The target was a glutathione transferase from Agaricomycetes.

Target sequence: MTLTIHGAPYSTCTRLVALICKEKQIPFNIQAVDLRKGEHKAPGFVAIQPFGQIPYIDDDGFILYESRAIARYLIRKYPNQGTPGLIPTDRKEEALFEQAASIESFNFNPFAAGIAYEKIFKVHRGLQTDEKVVQERVAMLSAKLDAYDVILGKQKYLAGNTVTLADLQHLPYGTLLANSGFSELFSSRPNVARWWSDLTNRPTWKDVLENLK

Starting binder sequence: GSIKVTVYLPYFKLNEDNDEDLDEDDKIKKKTLKIVKRVVKEELGVAYEVTYEMPFFYEGVMIFIYELSNGRFVNAYVDVKPEGLKILVHIF

Folding the sequences together gives this model.
């Protein structure tokens, strides 16, 4: 009856699912998928997850993948424990939550991932970081964070005045960037800085970074 | 300037401590940190402290991201080979 996360503790998407489990006080275990050995490309894995990607969950026979979908499933399954209000139930508040979640997925994540690719992943392939490309992508993400600062000047979090999944979704890639020489993205704007400090100081996120196995 | 150093680690060296309860990722993490500290001292001439460590998987590659006490960053890219580990240490 314990939730199984098929993933890797160091993967950004696995960290998001684990974070939600800790926020909602959901017992879970991680079944390691060895990406180095290509287990995610094996026929048995692809039969479960056709894109060959981690994580997926097995919740007593119910298989689900896509970390943001998994997060919604888990939050809604456990409405009466852990952190309340990660997905609002009022129709308009839920719509504002979905607006904020879309902002993360389309205005933050692709740009954050683009910086990480050029600065970090590209080197592993034997390619040189092009610092002009890095600076261009930083400028693109900076412009989005200017918009974040406007929003966050009017309310405490992206969807309103209580924390939601939309805020928490920033933590894996945001933490990667902040600790890879791009902390100024989060520190140079007063409302973003306040918001980022609030999120990164969550005990659940610290636990994911320090103790996830 | 950035510095890139490749270190080859045969599997018997990875397992030499016989840490029976550590999984392979934890063995790699522990040994990679030791290698990074050695490379930093050799290349920079000073044994800077590692003040931050974040393990990361990206598309099947294990990457360790470190911050040094002098404010510089190090990425260690661990590539699994049949004969052992190839570890690229990138100081930037």
């Amino acid at each position: 009856m314990t939730l199984t996360i098929h993933g890797a503790p160091y993967s950004t998407c696995t960290r998001l699912v684990a974070l939600i489990c800790k926020e909602k006080q959901i017992p879970f275990n991680i079944q390691a998928v060895d990406l180095r050995k290509g287990e995610h490309k094996a026929p048995g894995f692809v039969a479960i997850q056709p894109f060959g990607q981690i994580p997926y969950i097995d919740d007593d026979g119910f298989i689900l993948y896509e970390s943001r979908a998994i997060a919604r499933y888990l939050i809604r399954k456990y409405p009466n424990q852990g952190t309340p209000g990660l997905i609002p139930t009022d129709r308009k508040e839920e719509a504002l939550f979905e607006q904020a979640a879309s902002i993360e997925s389309f205005n933050f994540n692709p740009f954050a991932a683009g910086i990480a690719y050029e600065k970090i992943f590209k080197v592993h392939r034997g390619l040189q970081t092009d610092e002009k490309v890095v600076q261009e992508r930083v400028a693109m993400l900076s412009a989005k964070l200017d918009a974040y600062d406007v929003i966050l000047g009017k309310q405490k979090y992206l969807a309103g005045n209580t924390v939601t999944l939309a805020d928490l979704q920033h933590l894996p890639y945001g933490t990667l960037l902040a600790n890879s020489g791009f902390s100024e993205l989060f520190s140079s704007r007063p409302n973003v800085a306040r918001w980022w400090s609030d999120l990164t100081n969550r005990p659940t996120w610290k636990d994911v970074l320090e103790n996830l196995k | 300037g950035s510095i890139k150093v490749t270190v080859y680690l045969p599997y018997f060296k990875l397992n030499e401590d016989n840490d029976e309860d550590l999984d392979e990722d934890d063995k790699i993490k522990k040994k990679t940190l030791k290698i990074v500290k050695r490379v930093v001292k050799e290349e920079l001439g000073v044994a800077y402290e590692v003040t931050y460590e974040m393990p990361f998987f990206y598309e099947g590659v294990m990457i360790f991201i470190y911050e040094l006490s002098n404010g510089r960053f190090v990425n260690a890219y661990v590539d699994v080979k049949p004969e052992g580990l190839k570890i690229l240490v990138h100081i930037f």

All structures and binding effects described here were computed rather than measured, and may be mistaken.

The first candidate carried Val61→Leu, in the binder's third strand, and came out behind the starting sequence in the prediction. Val61 had rested against target His124. The longer leucine may have fitted that space poorly, but the model could not place the candidate reliably, so its contacts were unknown.

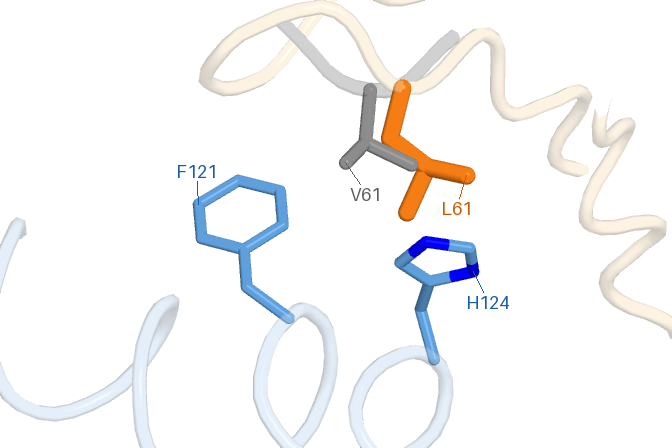
Val61→Leu beside target Phe121 and His124, with the old side chain in gray, the new one in orange and target residues in blue. In every panel, a dashed line is a polar contact in that particular model; the text goes by what most predictions agree on, which may be fewer bonds.

Phe73→Thr and Tyr77→Val, both in the fourth strand, together reduced predicted binding. Phe73 had covered target Asn179, Ser180 and Gly181, while Tyr77 had lain against target Ile120, Val123 and His124 and hydrogen-bonded to the Ile120 backbone. Small side chains probably could not span these surfaces, though no dependable pose emerged to show it.

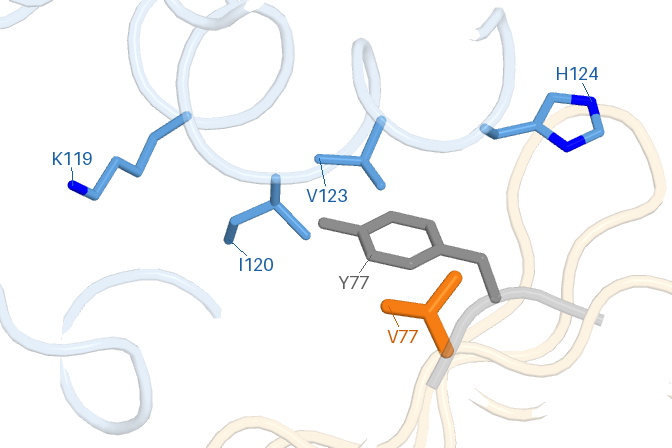
Tyr77→Val with target Lys119, Ile120, Val123 and His124.

Phe57→Arg, in the second strand, combined with Tyr77→Leu was strongly disfavored by the calculation. Phe57 had nestled among target Ala8, Tyr10, Leu35 and Arg36, its backbone hydrogen-bonded to that of Tyr10. The new pose was uncertain, but arginine might have repelled target Arg36, and leucine lacked the hydroxyl of Tyr77.

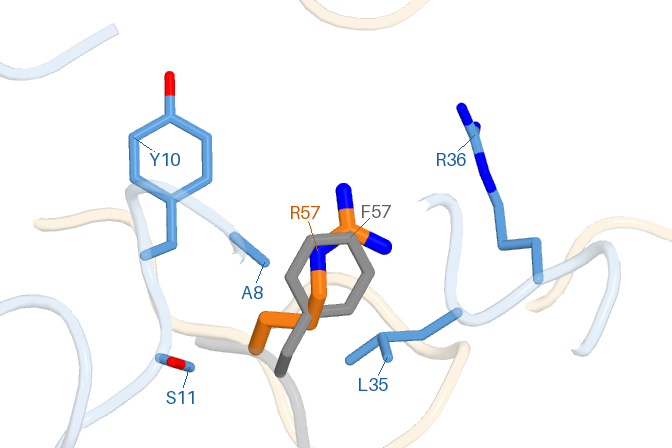
Phe57→Arg with target Ala8, Tyr10, Leu35 and Arg36.

Lys4→Glu in the first strand and Tyr52→Phe in the second put the next candidate far behind in the prediction. Lys4 had only grazed target Val123 and Gln128, whereas Tyr52 had leaned on target Asn179 and hydrogen-bonded to it. The charge reversal or the missing hydroxyl could have mattered, and there was no trustworthy structure to consult.

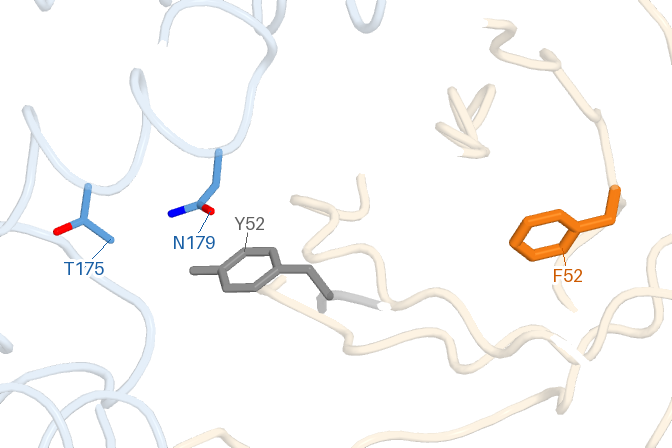
Tyr52→Phe, overlaid on the parent's pose, near target Thr175 and Asn179.

Asp25→Lys in the second helix, paired with Met54→His in the second strand, was predicted to be deleterious. Asp25 had formed a salt bridge with target Arg36, and Met54 had contacted target Thr175 and Leu176. Lysine could not make that bridge, and histidine is more polar and less flexible than methionine, but an unsettled pose left both explanations tentative.

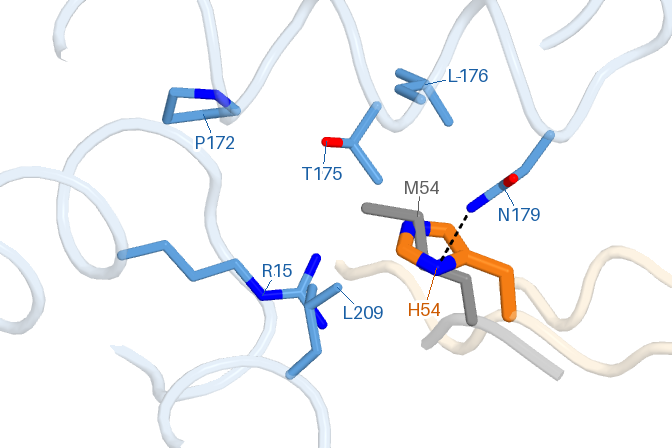
Met54→His with target Thr175, Leu176 and Asn179.

Phe64→Pro, in the third strand, sharply reduced predicted binding. Phe64 had made only glancing contact with target Tyr10, and the candidate had no convincing placement. Proline lacks the backbone NH used in strand pairing, so damage to the binder's own sheet was a plausible cause.

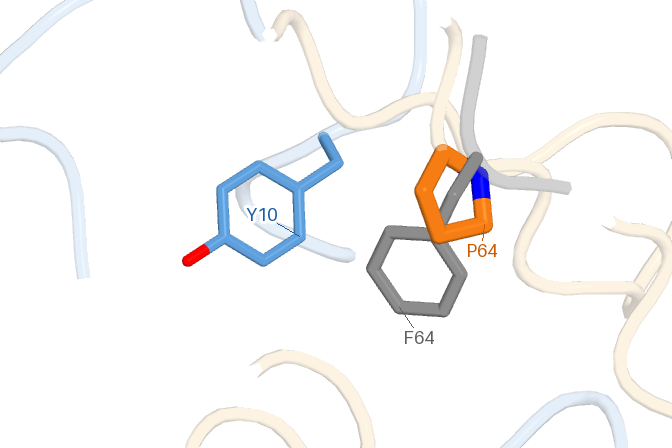
Phe64→Pro near target Tyr10.

With Glu53→Lys and Pro55→Val, both in the second strand, the candidate came out far ahead in the prediction. Glu53 had lacked a stable target contact, but Lys53 lay against target Asn179. Val55, like the proline, touched target Tyr10 and made a backbone hydrogen bond to target Arg15. Valine suits strands and restores a backbone NH, so it may have steadied this segment, although neither edit was tested alone.

Elsewhere, binder Asp23 gained a salt bridge to target Lys213, Met54 reached target Asn179, and Ile65 shifted from target Leu176 to Ser180. Binder Asp25 lost its bridge to target Arg36, and Tyr52 no longer leaned on target Asn179. This candidate replaced the start as the parent sequence.

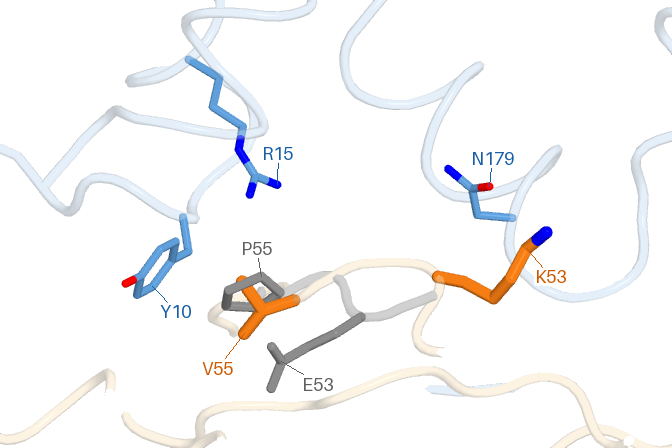
Pro55→Val and Glu53→Lys with target Tyr10, Arg15 and Asn179.

Phe56→Arg in the second strand, with Gly60→Asn in the following loop, was predicted to be highly deleterious. Phe56 had contacted target Thr12, Phe121 and Leu176. Arginine kept Phe121 and hydrogen-bonded to Thr12 but lost Leu176, while Asn60, like the glycine, only brushed the target. Binder Tyr58 gained a hydrogen bond to target Arg125, and Ile65 left target Ser180. Placing a charge among nonpolar groups may have cost more than the new bonds returned, or the loop may have needed glycine's flexibility.

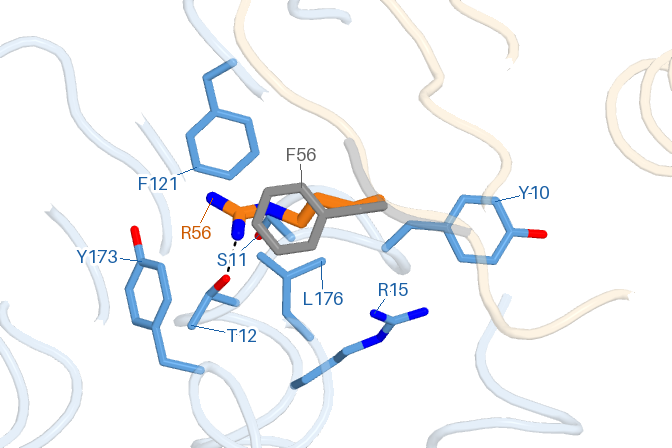
Phe56→Arg with target Thr12, Arg15, Phe121 and Leu176.

The fourth-strand edits Phe73→Asn and Asn75→Thr left predicted binding essentially unchanged. Asn73 only skimmed target Ser180 and Gly181, where the ring had sat, and position 75 stayed at the fringe of target Ile120. Binder Ile65 moved from target Ser180 to Asn179, and Phe92 reached target Ile120, perhaps compensating. The parent sequence was kept.

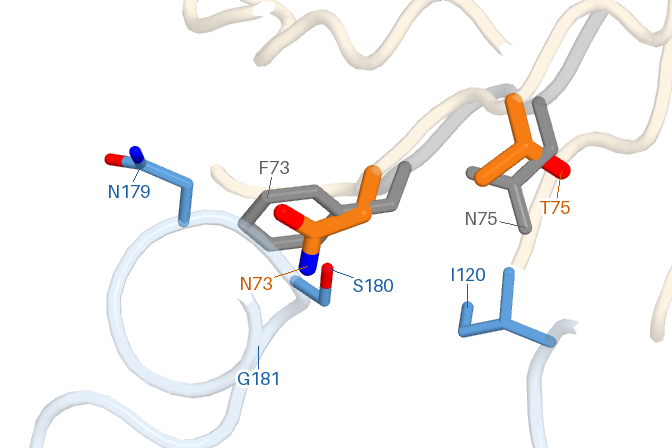
Phe73→Asn and Asn75→Thr with target Ile120, Asn179, Ser180 and Gly181.

A candidate bearing Lys53→Arg and Asn75→Arg was much less likely to bind, by the model. Arg53 preserved the contact with target Asn179, and Arg75 pressed against target Ile120 and hydrogen-bonded to the backbone of target Lys119. These contacts did not explain the drop.

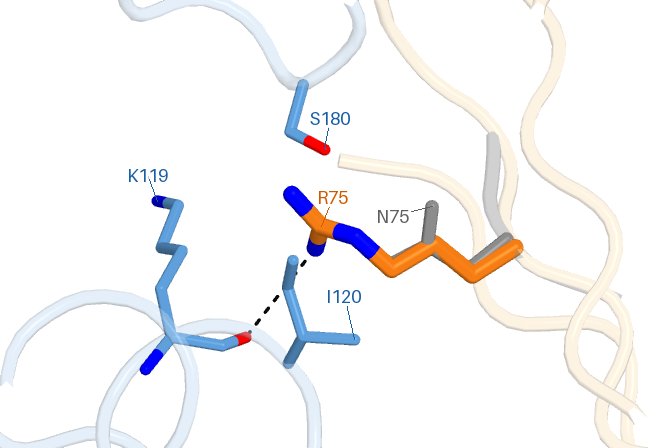
Asn75→Arg with target Lys119, Ile120 and Ser180.

Phe56→Val, on its own, improved predicted binding. Valine gave up target Thr12 but held both Phe121 and Leu176, the latter of which arginine had lost. A compact, nonpolar side chain with a preference for strands probably fitted here more comfortably than a bulky ring or a long, charged chain. Val56 joined Lys53 and Val55 in the parent sequence.

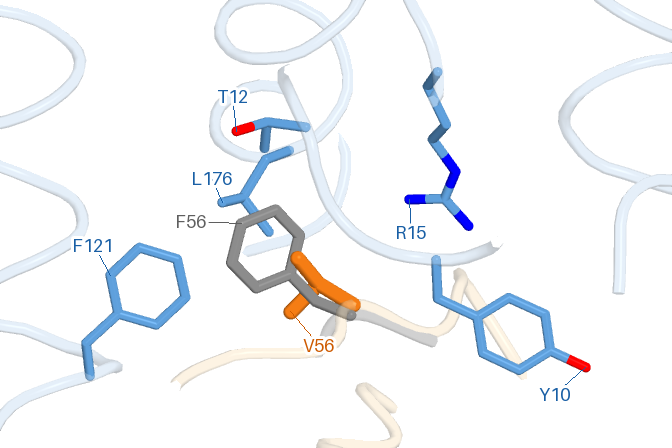
Phe56→Val with target Thr12, Phe121 and Leu176.

Met62→Phe in the third strand and His90→Val in the fifth were jointly predicted to be neutral. Phenylalanine met target Tyr10 as methionine had, valine largely withdrew from target Val123, and binder Asp25 lost its packing against target Tyr10. These changes were either minor or offset one another, and neither edit was retained.

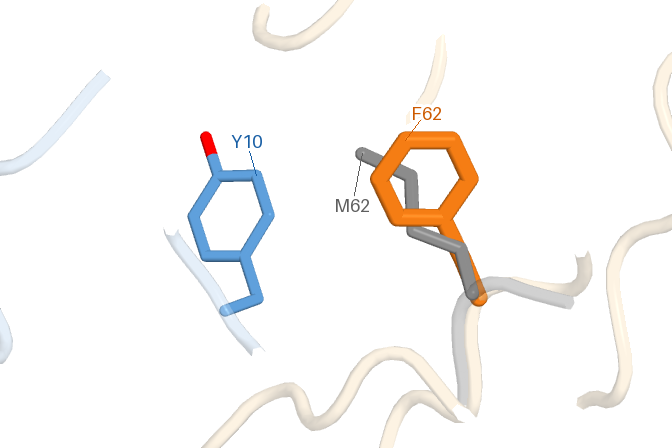
Met62→Phe beside target Tyr10.

Phe57→Leu came out about level with the parent sequence in the prediction. Leucine let go of target Ala8 and Leu35 but kept both the packing and the backbone hydrogen bond with target Tyr10, suggesting that these were the more important interactions. Phe57 stayed.

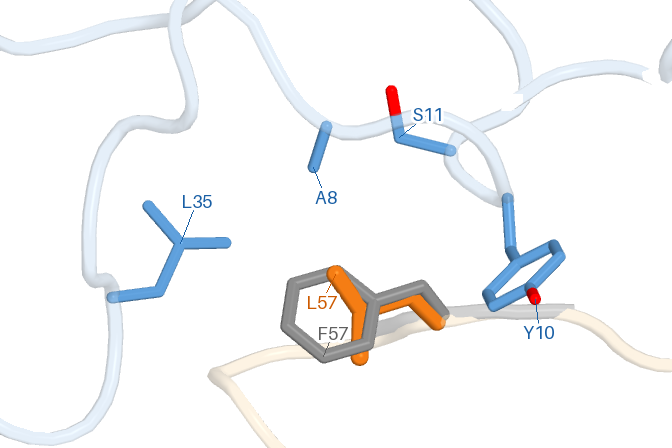
Phe57→Leu with target Ala8, Tyr10 and Leu35.

Phe57→Tyr together with Tyr77→Arg was disfavored by the calculation. Tyr57 reproduced the phenylalanine's contacts, but Arg77 found no lasting partner, abandoning target Ile120, Val123 and His124 along with the backbone hydrogen bond. Binder Glu59 also lost a hydrogen bond to target His124, and binder Asp25 and Ile65 lost their packing against target Tyr10 and Ser180, respectively.

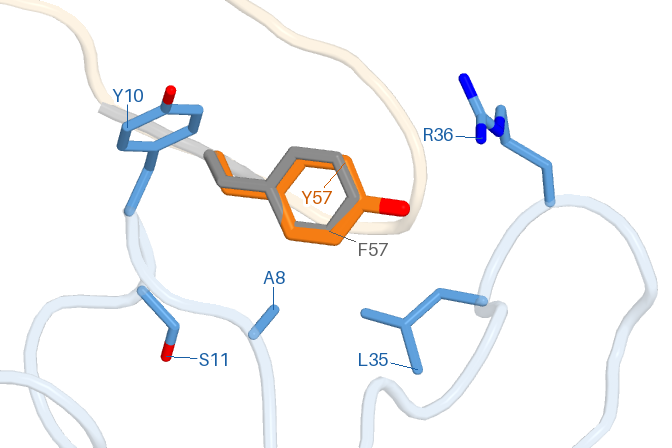
Phe57→Tyr with target Ala8, Tyr10, Leu35 and Arg36.

Tested alone, Phe57→Tyr was predicted to be neutral and was not adopted. The ring still met target Ala8, Tyr10 and Leu35, and the backbone bond to Tyr10 persisted. This pointed to Tyr77→Arg as the cause of the preceding loss, probably because a flexible, charged chain replaced a ring on a largely nonpolar patch.

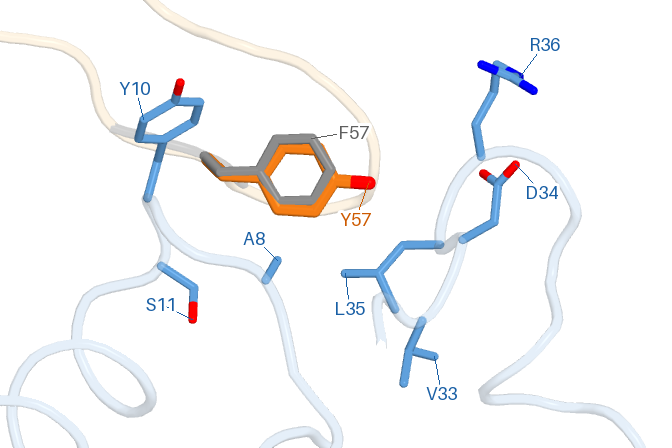
Phe57→Tyr with target Ala8, Tyr10, Val33, Asp34 and Leu35.

Predicted binding stayed about the same with Tyr58→Phe, in the second strand. Phenylalanine retained target Phe121 and His124 and also reached target Tyr117. The hydroxyl appeared dispensable here, but the added contact brought no clear advantage, and the parent sequence stood.

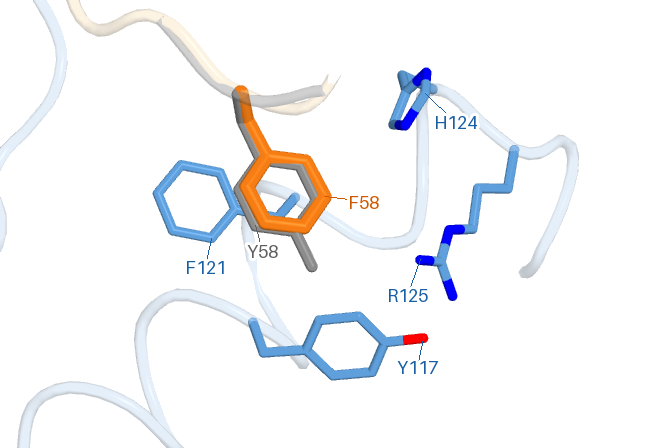
Tyr58→Phe with target Tyr117, Phe121 and His124.

Lys53→Thr with Tyr77→Trp fell far behind in the prediction. Thr53 stayed against target Asn179 and added a hydrogen bond to its backbone. Trp77 kept target Val123 and His124 but lost both the packing and the hydrogen bond at Ile120, and binder Asp25 no longer rested on target Tyr10. The loss at Ile120 was a plausible cause, though a cost from removing Lys53 could not be excluded.

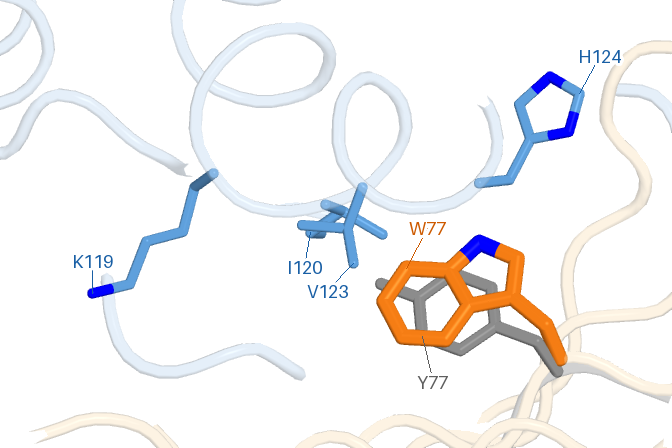
Tyr77→Trp with target Lys119, Ile120, Val123 and His124.

The best design overall carried Glu53→Lys, Pro55→Val and Phe56→Val. It came out far ahead of the start in the prediction, with a confidently modelled interface.

Final binder sequence: GSIKVTVYLPYFKLNEDNDEDLDEDDKIKKKTLKIVKRVVKEELGVAYEVTYKMVVFYEGVMIFIYELSNGRFVNAYVDVKPEGLKILVHIF

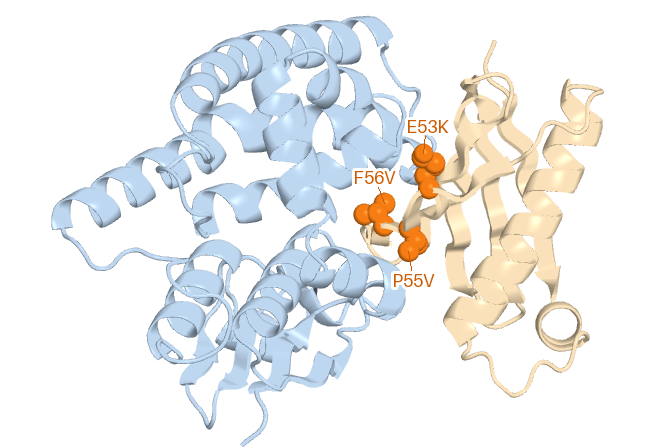
The whole final complex, with the target in pale blue, the binder in pale orange and side chains that differ from the start as orange spheres.

Against this target, the predictions favored a binder with a largely nonpolar stretch in its second strand. Lys53 against target Asn179 and Val55 against target Tyr10 were favored as a pair, flanking Met54 on target Thr175 and Leu176. Position 56 did best with a compact hydrophobic side chain touching target Phe121 and Leu176. Position 57 accepted phenylalanine, tyrosine or leucine, each preserving the backbone bond to target Tyr10, and position 58 accepted tyrosine or phenylalanine against target Phe121 and His124. On the fourth strand, the calculations favored keeping Tyr77, with its ring on the target helix and its hydroxyl at the Ile120 backbone. Every candidate that replaced it fell behind, although each carried a second edit. Around this core, the final model paired binder Asp23 and Asp26 with target Lys213, and Glu59 with target Arg125.

The predictions argued against proline at binder position 64, leucine at 61 and arginine at 77. Evidence from paired edits also cautioned against arginine at 53, 56, 57 or 75, and showed that an extra hydrogen bond was no guarantee of better predicted binding.